# Reshaping a minibinder against a HEPN domain protein

The target is a HEPN domain-containing protein from Gammaproteobacteria.

Target sequence: MLYSYEFAKRLIEAAESVFQDSAELDEAGRTILYLSSLSCEISLKALLERSGYSSKETKKLSHNLSALLAEVSSCSFASTNQKASSIRSKEVVPGTANGTIGTLLESEISGGSVYPNEIRYGDVVRHYPTEAMLNCAKSVSDWCIQNDGSLVRAQTS

Starting binder sequence: MEEDEEEELFEEAIKELAYALVKRYGGGSEEAFEEIAKRLSDLFPEKSVEEYKEIAKEVYEEQ

A model of the two together, with the target as the first chain:
């Protein structure tokens, strides 16, 4: 089964388990960031493939979370033809300063320049809010599941 | 080829989680590896406890 929402949810569950057990350790922070980032990648790719993208097209976006988010944002709701850009403004924890899906996935630290390769360096963990990224993964998963089957890819005309 | 990419992502996720569990529990004893493997199997049932135990041992030896 290629990109699945169930796999993305299990990655979140794994990251949550590590967060509850060991949030204060730098090594745990690295794992939480990695699994949360991967969960976002899987949910976004799954939604894109359900929205008319081929597997080749989603693989071309690689691990670039900001590019994946941009492609989802460029899709339109089939019922209204409105752009799905509202994903970017969804708060990762409503009413808190944890940011939005857009600010977390489009930041220089969280974008394609850090995930997946550079997360394995300890300094990234110290500059990156691990709990906020875990909550971001939950919000991306929820948004993608809620809107599964409702989006169509942008036309090129 | 899509199945190959998903398999690679799965394997990388398992190694990363095993890394965190090895750091948490220390490893180096059969009891510790068994506990790590059970935790991995609970979250990702695609492999057996024995397979996860071998992964945990490999991660322990590499640290």
């Amino acid at each position: 089964m290629l990109y699945s929402y169930e796999f993305a949810k299990r990655l979140i569950e794994a990251a949550e388990s590590v967060f509850q057990d060991s949030a204060e350790l730098d090594e745990a922070g690295r794992t939480i960031l990695y699994l949360s980032s991967l969960s976002c990648e899987i949910s976004l790719k799954a939604l894109l493939e359900r929205s008319g993208y081929s597997s080749k097209e989603t693989k071309k976006l690689s691990h670039n979370l900001s590019a994946l988010l941009a492609e989802v944002s460029s899709c339109s709701f089939a019922s209204t033809n409105q752009k799905a850009s509202s994903i970017r403004s969804k708060e990762v924890v409503p009413g808190t300063a944890n940011g939005t899906i857009g600010t977390l996935l489009e930041s220089e630290i969280s974008g394609g320049s850090v995930y997946p390769n550079e997360i394995r360096y300890g300094d990234v963990v110290r500059h990156y809010p691990t709990e906020a990224m875990l909550n971001c993964a939950k919000s991306v998963s929820d948004w993608c599941i809620q809107n599964d089957g409702s989006l169509v890819r942008a036309q090129t005309s | 080829m899509e199945e190959d990419e998903e398999e690679e992502l799965f394997e990388e996720a398992i190694k990363e989680l095993a890394y965190a569990l090895v750091k948490r529990y220390g490893g180096g004893s059969e009891e510790a590896f068994e506990e790590i493997a059970k935790r991995l199997s609970d979250l990702f049932p695609e492999k057996s406890v024995e397979e996860y135990k071998e992964i945990a041992k490999e991660v322990y030896e590499e640290q």

The structures and binding effects described here, however plausible, are computed rather than measured.

## 1. L9→V

Binder L9, in helix 1, rests against target L38. Following L9→V, the complex shows essentially unchanged predicted binding. Valine still meets target L38 and also reaches target L2, suggesting that a smaller hydrophobic side chain suffices. The starting sequence remains the working design.

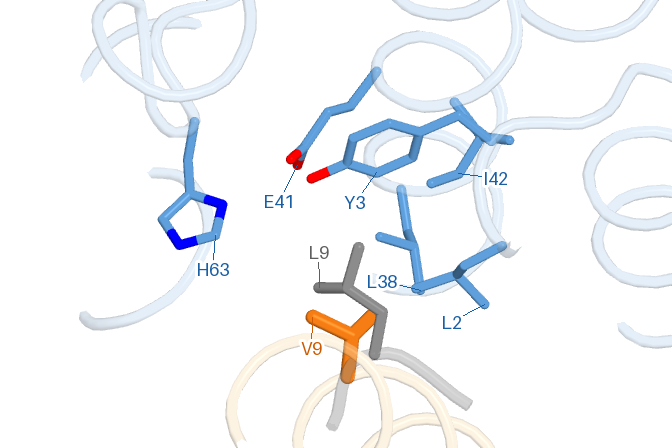
L9→V near target L2, L38 and I42, with the old side chain gray, the new one orange and target residues blue. The close-ups each come from a single predicted structure, whose polar contacts are dashed; only those that persist from model to model count as bonds in the text.

## 2. L17→Q and F44→V

Binder L17, in helix 1, touches target A14, while loop residue F44 nestles among target F7, R10, L11 and A14. This mutant is predicted to perform far worse than the working design. It cannot be placed reliably on the target. Weakened hydrophobic packing is a plausible cause, though either replacement could be responsible.

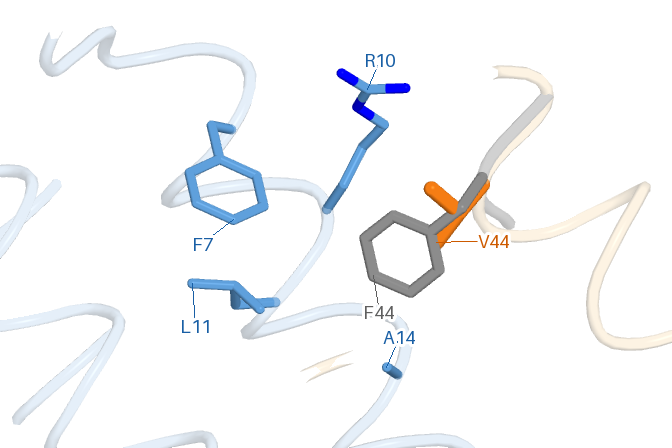
F44→V overlaid on the working design's pose, beside target F7, R10, L11 and A14.

## 3. E3→R, E6→A and R39→Y

Binder loop residue E3 has no steady partner, E6 in helix 1 touches target L2, and R39 in helix 2 hydrogen-bonds to target S17 and pairs with target D21. Predicted affinity is lower than the working design's.

R3 stays unengaged, A6 touches target L2 and Y3, and Y39 keeps only the S17 bond. Salt bridges to target D21, R30 and K59 disappear, which may explain the decline.

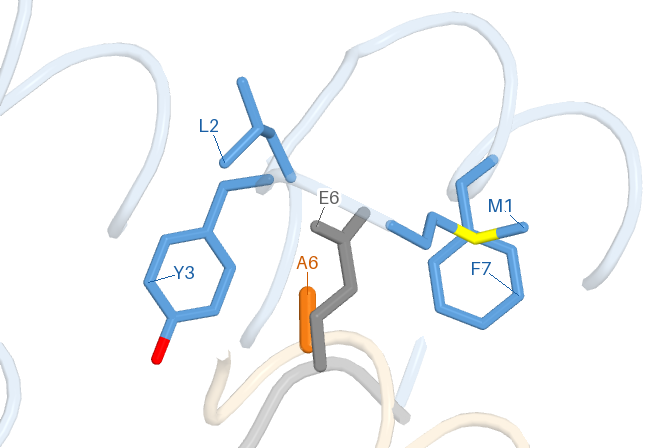
E6→A beside target M1, L2, Y3 and F7.

## 4. E5→H

Binder E5, in helix 1, forms salt bridges with target K45 and K59 but lies near the like-charged target E41. In the E5→H mutant, modelled recognition is poorer than in the working design. Histidine merely leans on K59, so attraction to the lysines probably outweighs any repulsion from E41.

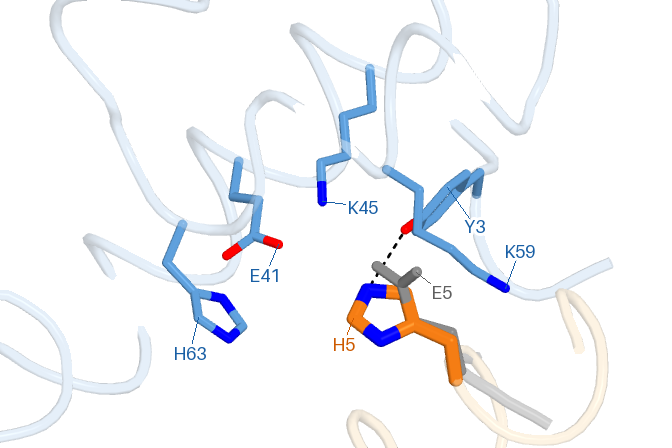
E5→H beside target E41, K45 and K59.

## 5. E12→S and E16→R

In binder helix 1, E12 grazes target Y34, while E16 forms salt bridges with target R30 and R120 and contacts T31 and Y34. Following these replacements, the complex shows impaired predicted binding. S12 settles against Y34, but R16 loses the salt bridges and brings positive charge close to R30. Charge reversal is the likelier cause, although it is not tested alone.

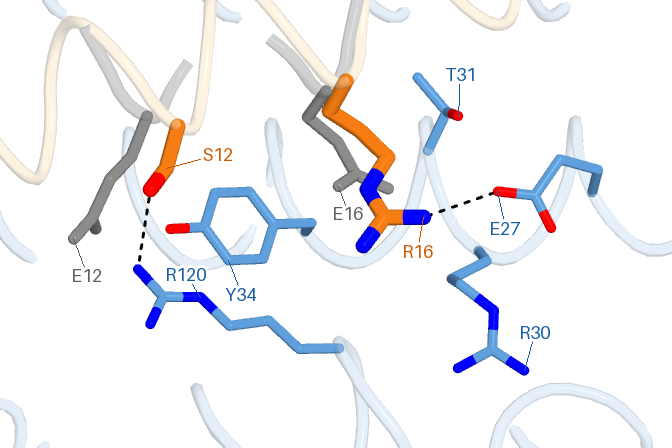
E16→R and E12→S beside target R30, T31, Y34 and R120.

## 6. E2→L, L43→H and K53→M

Binder loop residue E2 touches target S55 and K59, L43 in helix 2 touches target A14, and K53 in helix 3 makes no lasting contact. The mutant is predicted to perform better than the working design, and all three replacements carry forward.

Binder L2 retains S55, H43 retains A14, and M53 remains unengaged. These contacts do not explain the gain, especially as binder E5 loses its salt bridge to K59.

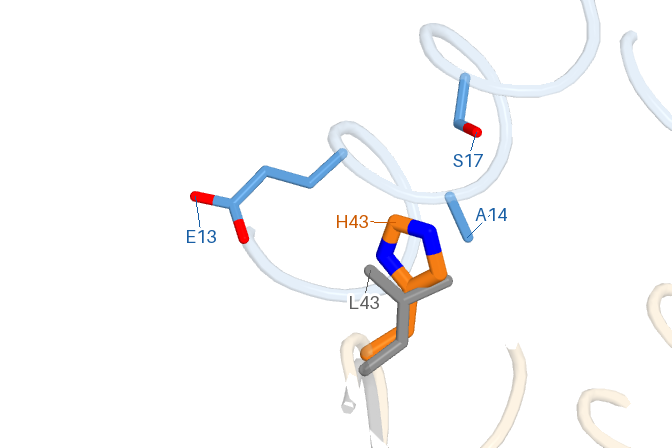
L43→H beside target E13, A14 and S17.

## 7. E5→M, E12→S and L17→E

Binder E5 now pairs with target K45, E12 brushes target Y34 and R120, and L17 meets target A14. Computed affinity falls far below the working design's, and no dependable bound arrangement emerges. Placing a charge against nonpolar A14 may be costly, as may removing the acid at position 5.

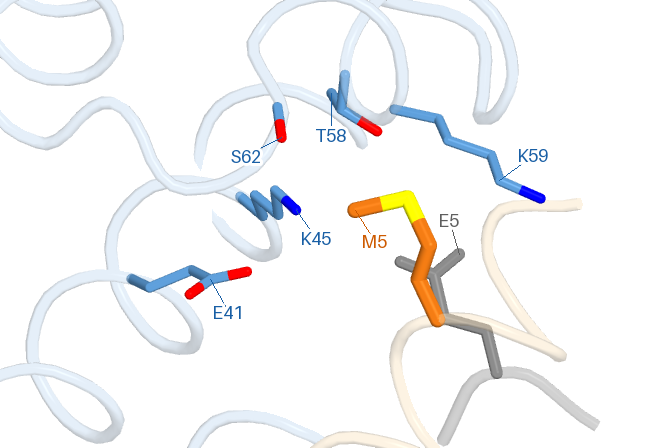
E5→M overlaid on the working design's pose, near target E41, K45 and K59.

## 8. E6→R, R39→S and P45→Q

Binder E6 grazes target M1, R39 pairs with target D21, and loop residue P45 lies against target R10. In this mutant, predicted recognition is far poorer than in the working design. The binder shifts, and none of the new residues holds a contact. Losing the D21 salt bridge or proline's loop rigidity could contribute.

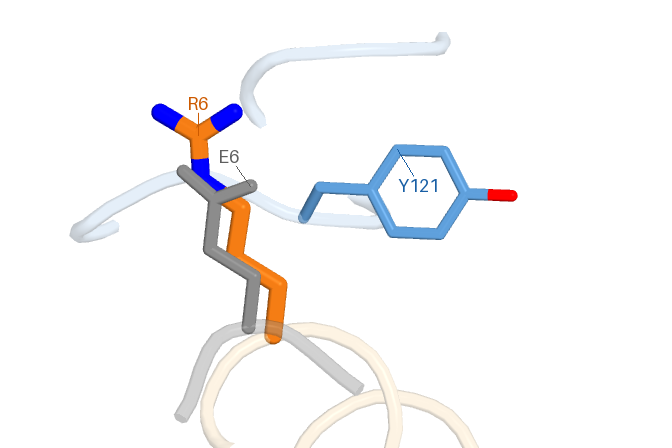
E6→R near target Y121, with the earlier binder overlaid on the mutant's pose.

## 9. F44→I

Binder F44 sits against target F7, L11 and A14. Following F44→I, the modelled complex shows impaired binding. Isoleucine only skims L11, although binder E12 gains contact with target Y34. This lone replacement suggests that hydrophobicity is not enough, and that the patch suits phenylalanine's reach and flat ring.

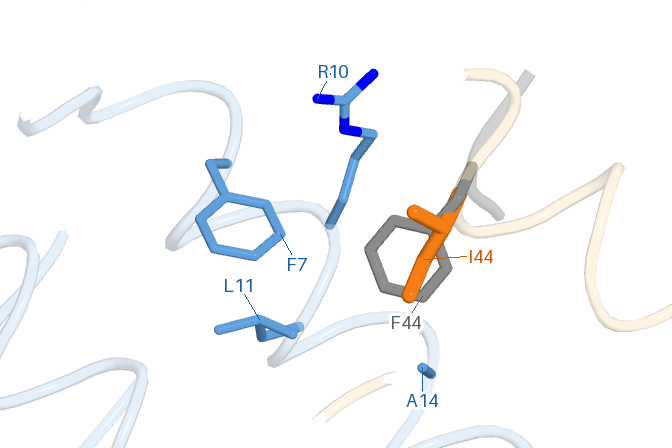
F44→I beside target F7, R10, L11 and A14.

## 10. E3→S and E12→G

Binder E3 has no regular partner, and E12 lightly touches target Y34 and R120. Against the target, this mutant is predicted to outperform the working design, so both replacements are kept.

S3 touches target L2 and hydrogen-bonds to its backbone, while G12 stays marginal. Binder L2 gains target F7, and binder E6 bonds to the backbone of target S4. Binder E5 gains target Y3 but loses its salt bridge to target K45. A closer fit between the two N-termini may underlie the gain, though neither replacement is isolated.

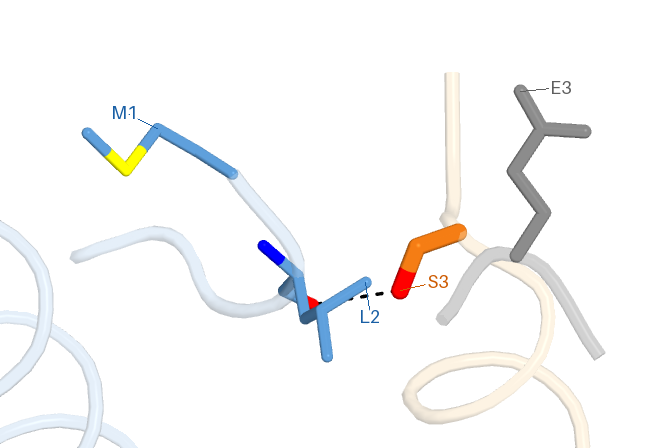
E3→S beside target M1 and L2.

## 11. Y19→F

Binder Y19, in helix 1, lies against target E27 and R30. The mutant's predicted affinity is similar to the working design's. Phenylalanine keeps the same partners, implying that the hydroxyl adds little. The working design retains tyrosine.

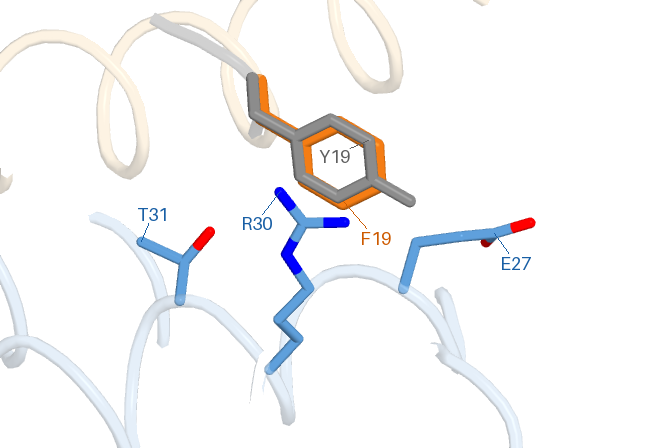
Y19→F beside target E27, R30 and T31.

## 12. A13→K, L17→E and F44→N

Binder A13, in helix 1, brushes target L11, Y34, L35 and L38, and binder L17 grazes target A14, V18 and T31. F44 covers target F7, R10, L11 and A14. Modelled recognition is far poorer than in the working design, with no trustworthy placement. Charged and polar groups probably pay to shed water against this largely nonpolar surface.

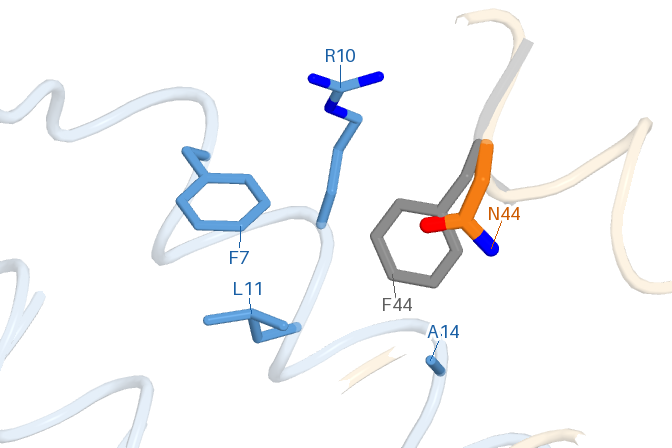
F44→N overlaid on the working design's pose, near target F7, R10, L11 and A14.

## 13. L9→P and F44→Y

Binder L9 contacts target L38 and I42, and F44 occupies the patch around target F7 and L11. Following these replacements, predicted binding is severely impaired, and the binder's position is uncertain. Proline may disrupt helix 1, while tyrosine adds a hydroxyl that the patch may not accommodate.

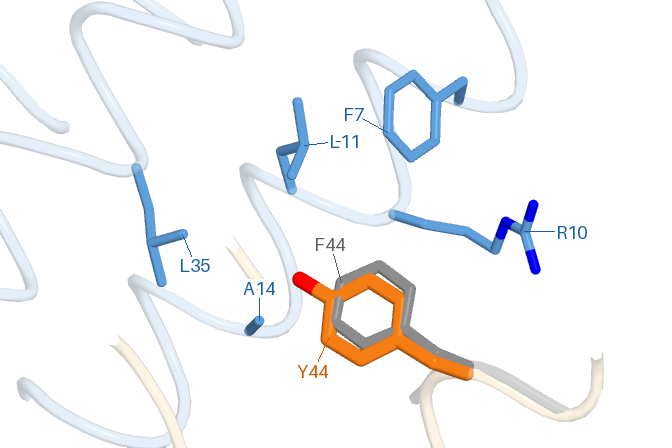
F44→Y overlaid on the working design's pose, near target F7, L11, A14 and L35.

## 14. S3→V and F44→Y

Binder S3 bonds to the backbone of target L2, and F44 meets target F7, R10, L11 and A14. The mutant is predicted to perform far worse than the working design.

The binder moves, V3 has no stable partner, Y44 retains only R10, and binder E6 loses its bonds to target S4. Tyrosine's presence in this mutant and the previous one casts suspicion on it, but losing serine's hydroxyl could also matter.

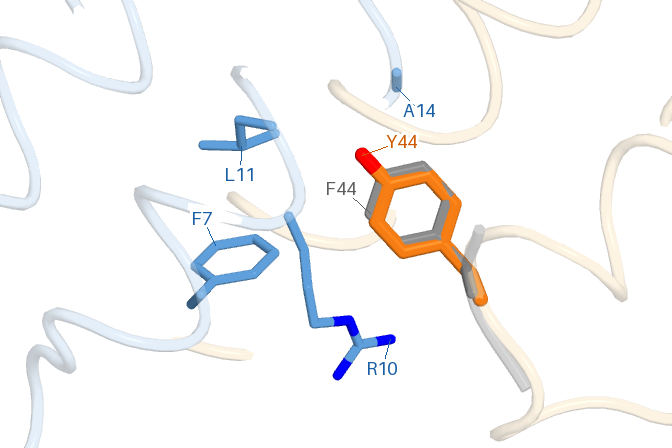
F44→Y beside target F7, R10, L11 and A14.

## 15. E6→F

Binder E6 touches target L2, Y3 and F7 and hydrogen-bonds to target S4. Computed affinity is about level with the working design's, so E6 stays. Phenylalanine contacts target L2 and F7, but the S4 bonds vanish and binder S3 releases target L2. Nonpolar burial may offset the lost hydrogen bonds.

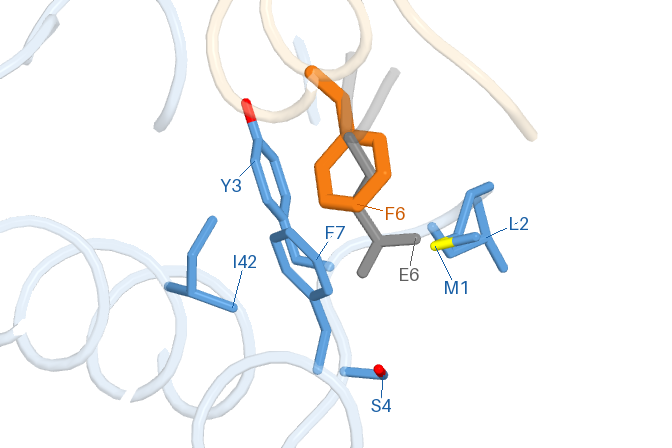
E6→F beside target L2, Y3, S4 and F7.

## 16. F10→L

Binder F10, in helix 1, presses against target F7. In the F10→L mutant, predicted recognition is improved over the working design, and the replacement is adopted.

Leucine keeps the F7 contact. Binder R39 regains its hydrogen bond to target S17 and H43 gains a backbone hydrogen bond with target R10, while F44 leaves target A14. The smaller side chain may let helix 2 seat more favorably.

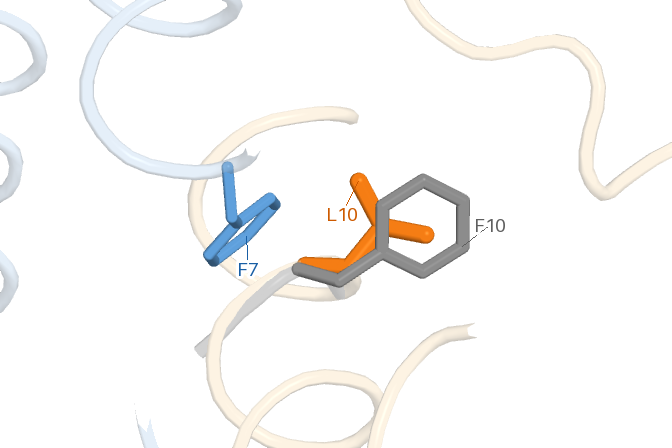
F10→L beside target F7.

## 17. L2→G, E6→P and K23→L

Binder L2 touches target F7, E6 engages target L2, Y3, S4 and F7, and K23 in helix 1 lies against target E27. Following these replacements, the complex shows impaired predicted binding.

G2 loses contact, P6 keeps only target L2, and L23 still meets E27. Binder S3 also loses its hydrogen bond, so glycine and proline may unsettle the N-terminal fit, although the lost lysine charge could contribute.

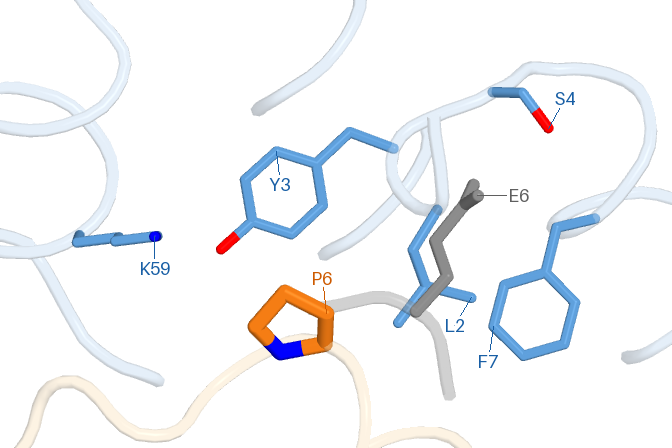
E6→P beside target L2, Y3, S4 and F7.

## The resulting design and what the target wants

The best design overall is mutant 16, which carries E2→L, E3→S, F10→L, E12→G, L43→H and K53→M. It is predicted to bind far better than the start, with a confidently modelled interface.

Final sequence: MLSDEEEELLEGAIKELAYALVKRYGGGSEEAFEEIAKRLSDHFPEKSVEEYMEIAKEVYEEQ

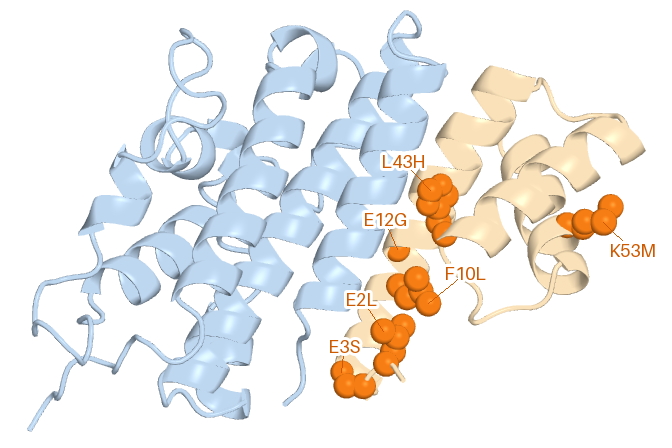
The final complex, with the target pale blue, the binder pale orange and side chains that differ from the start as orange spheres.

The predictions favor a nonpolar binder face, with leucine or valine at position 9 against target L38, leucine over phenylalanine at 10 against target F7, and the unvaried A20 against target V18 and T31. Either tyrosine or phenylalanine serves at 19. At 44, beside target L11, they favor phenylalanine: every mutant replacing it fares worse, although only isoleucine is tested alone.

Around that face, they favor complementary charges: binder E5 near target K45 and K59, E16 with target R30 and R120, and R39 with target D21. Serine at 3 appears to suit the target's N-terminal backbone, while position 6 accepts glutamate or phenylalanine.

Judging from combined replacements, the predictions disfavor charged or polar side chains at binder positions 13 and 17, a positive charge at 16, and proline within helix 1.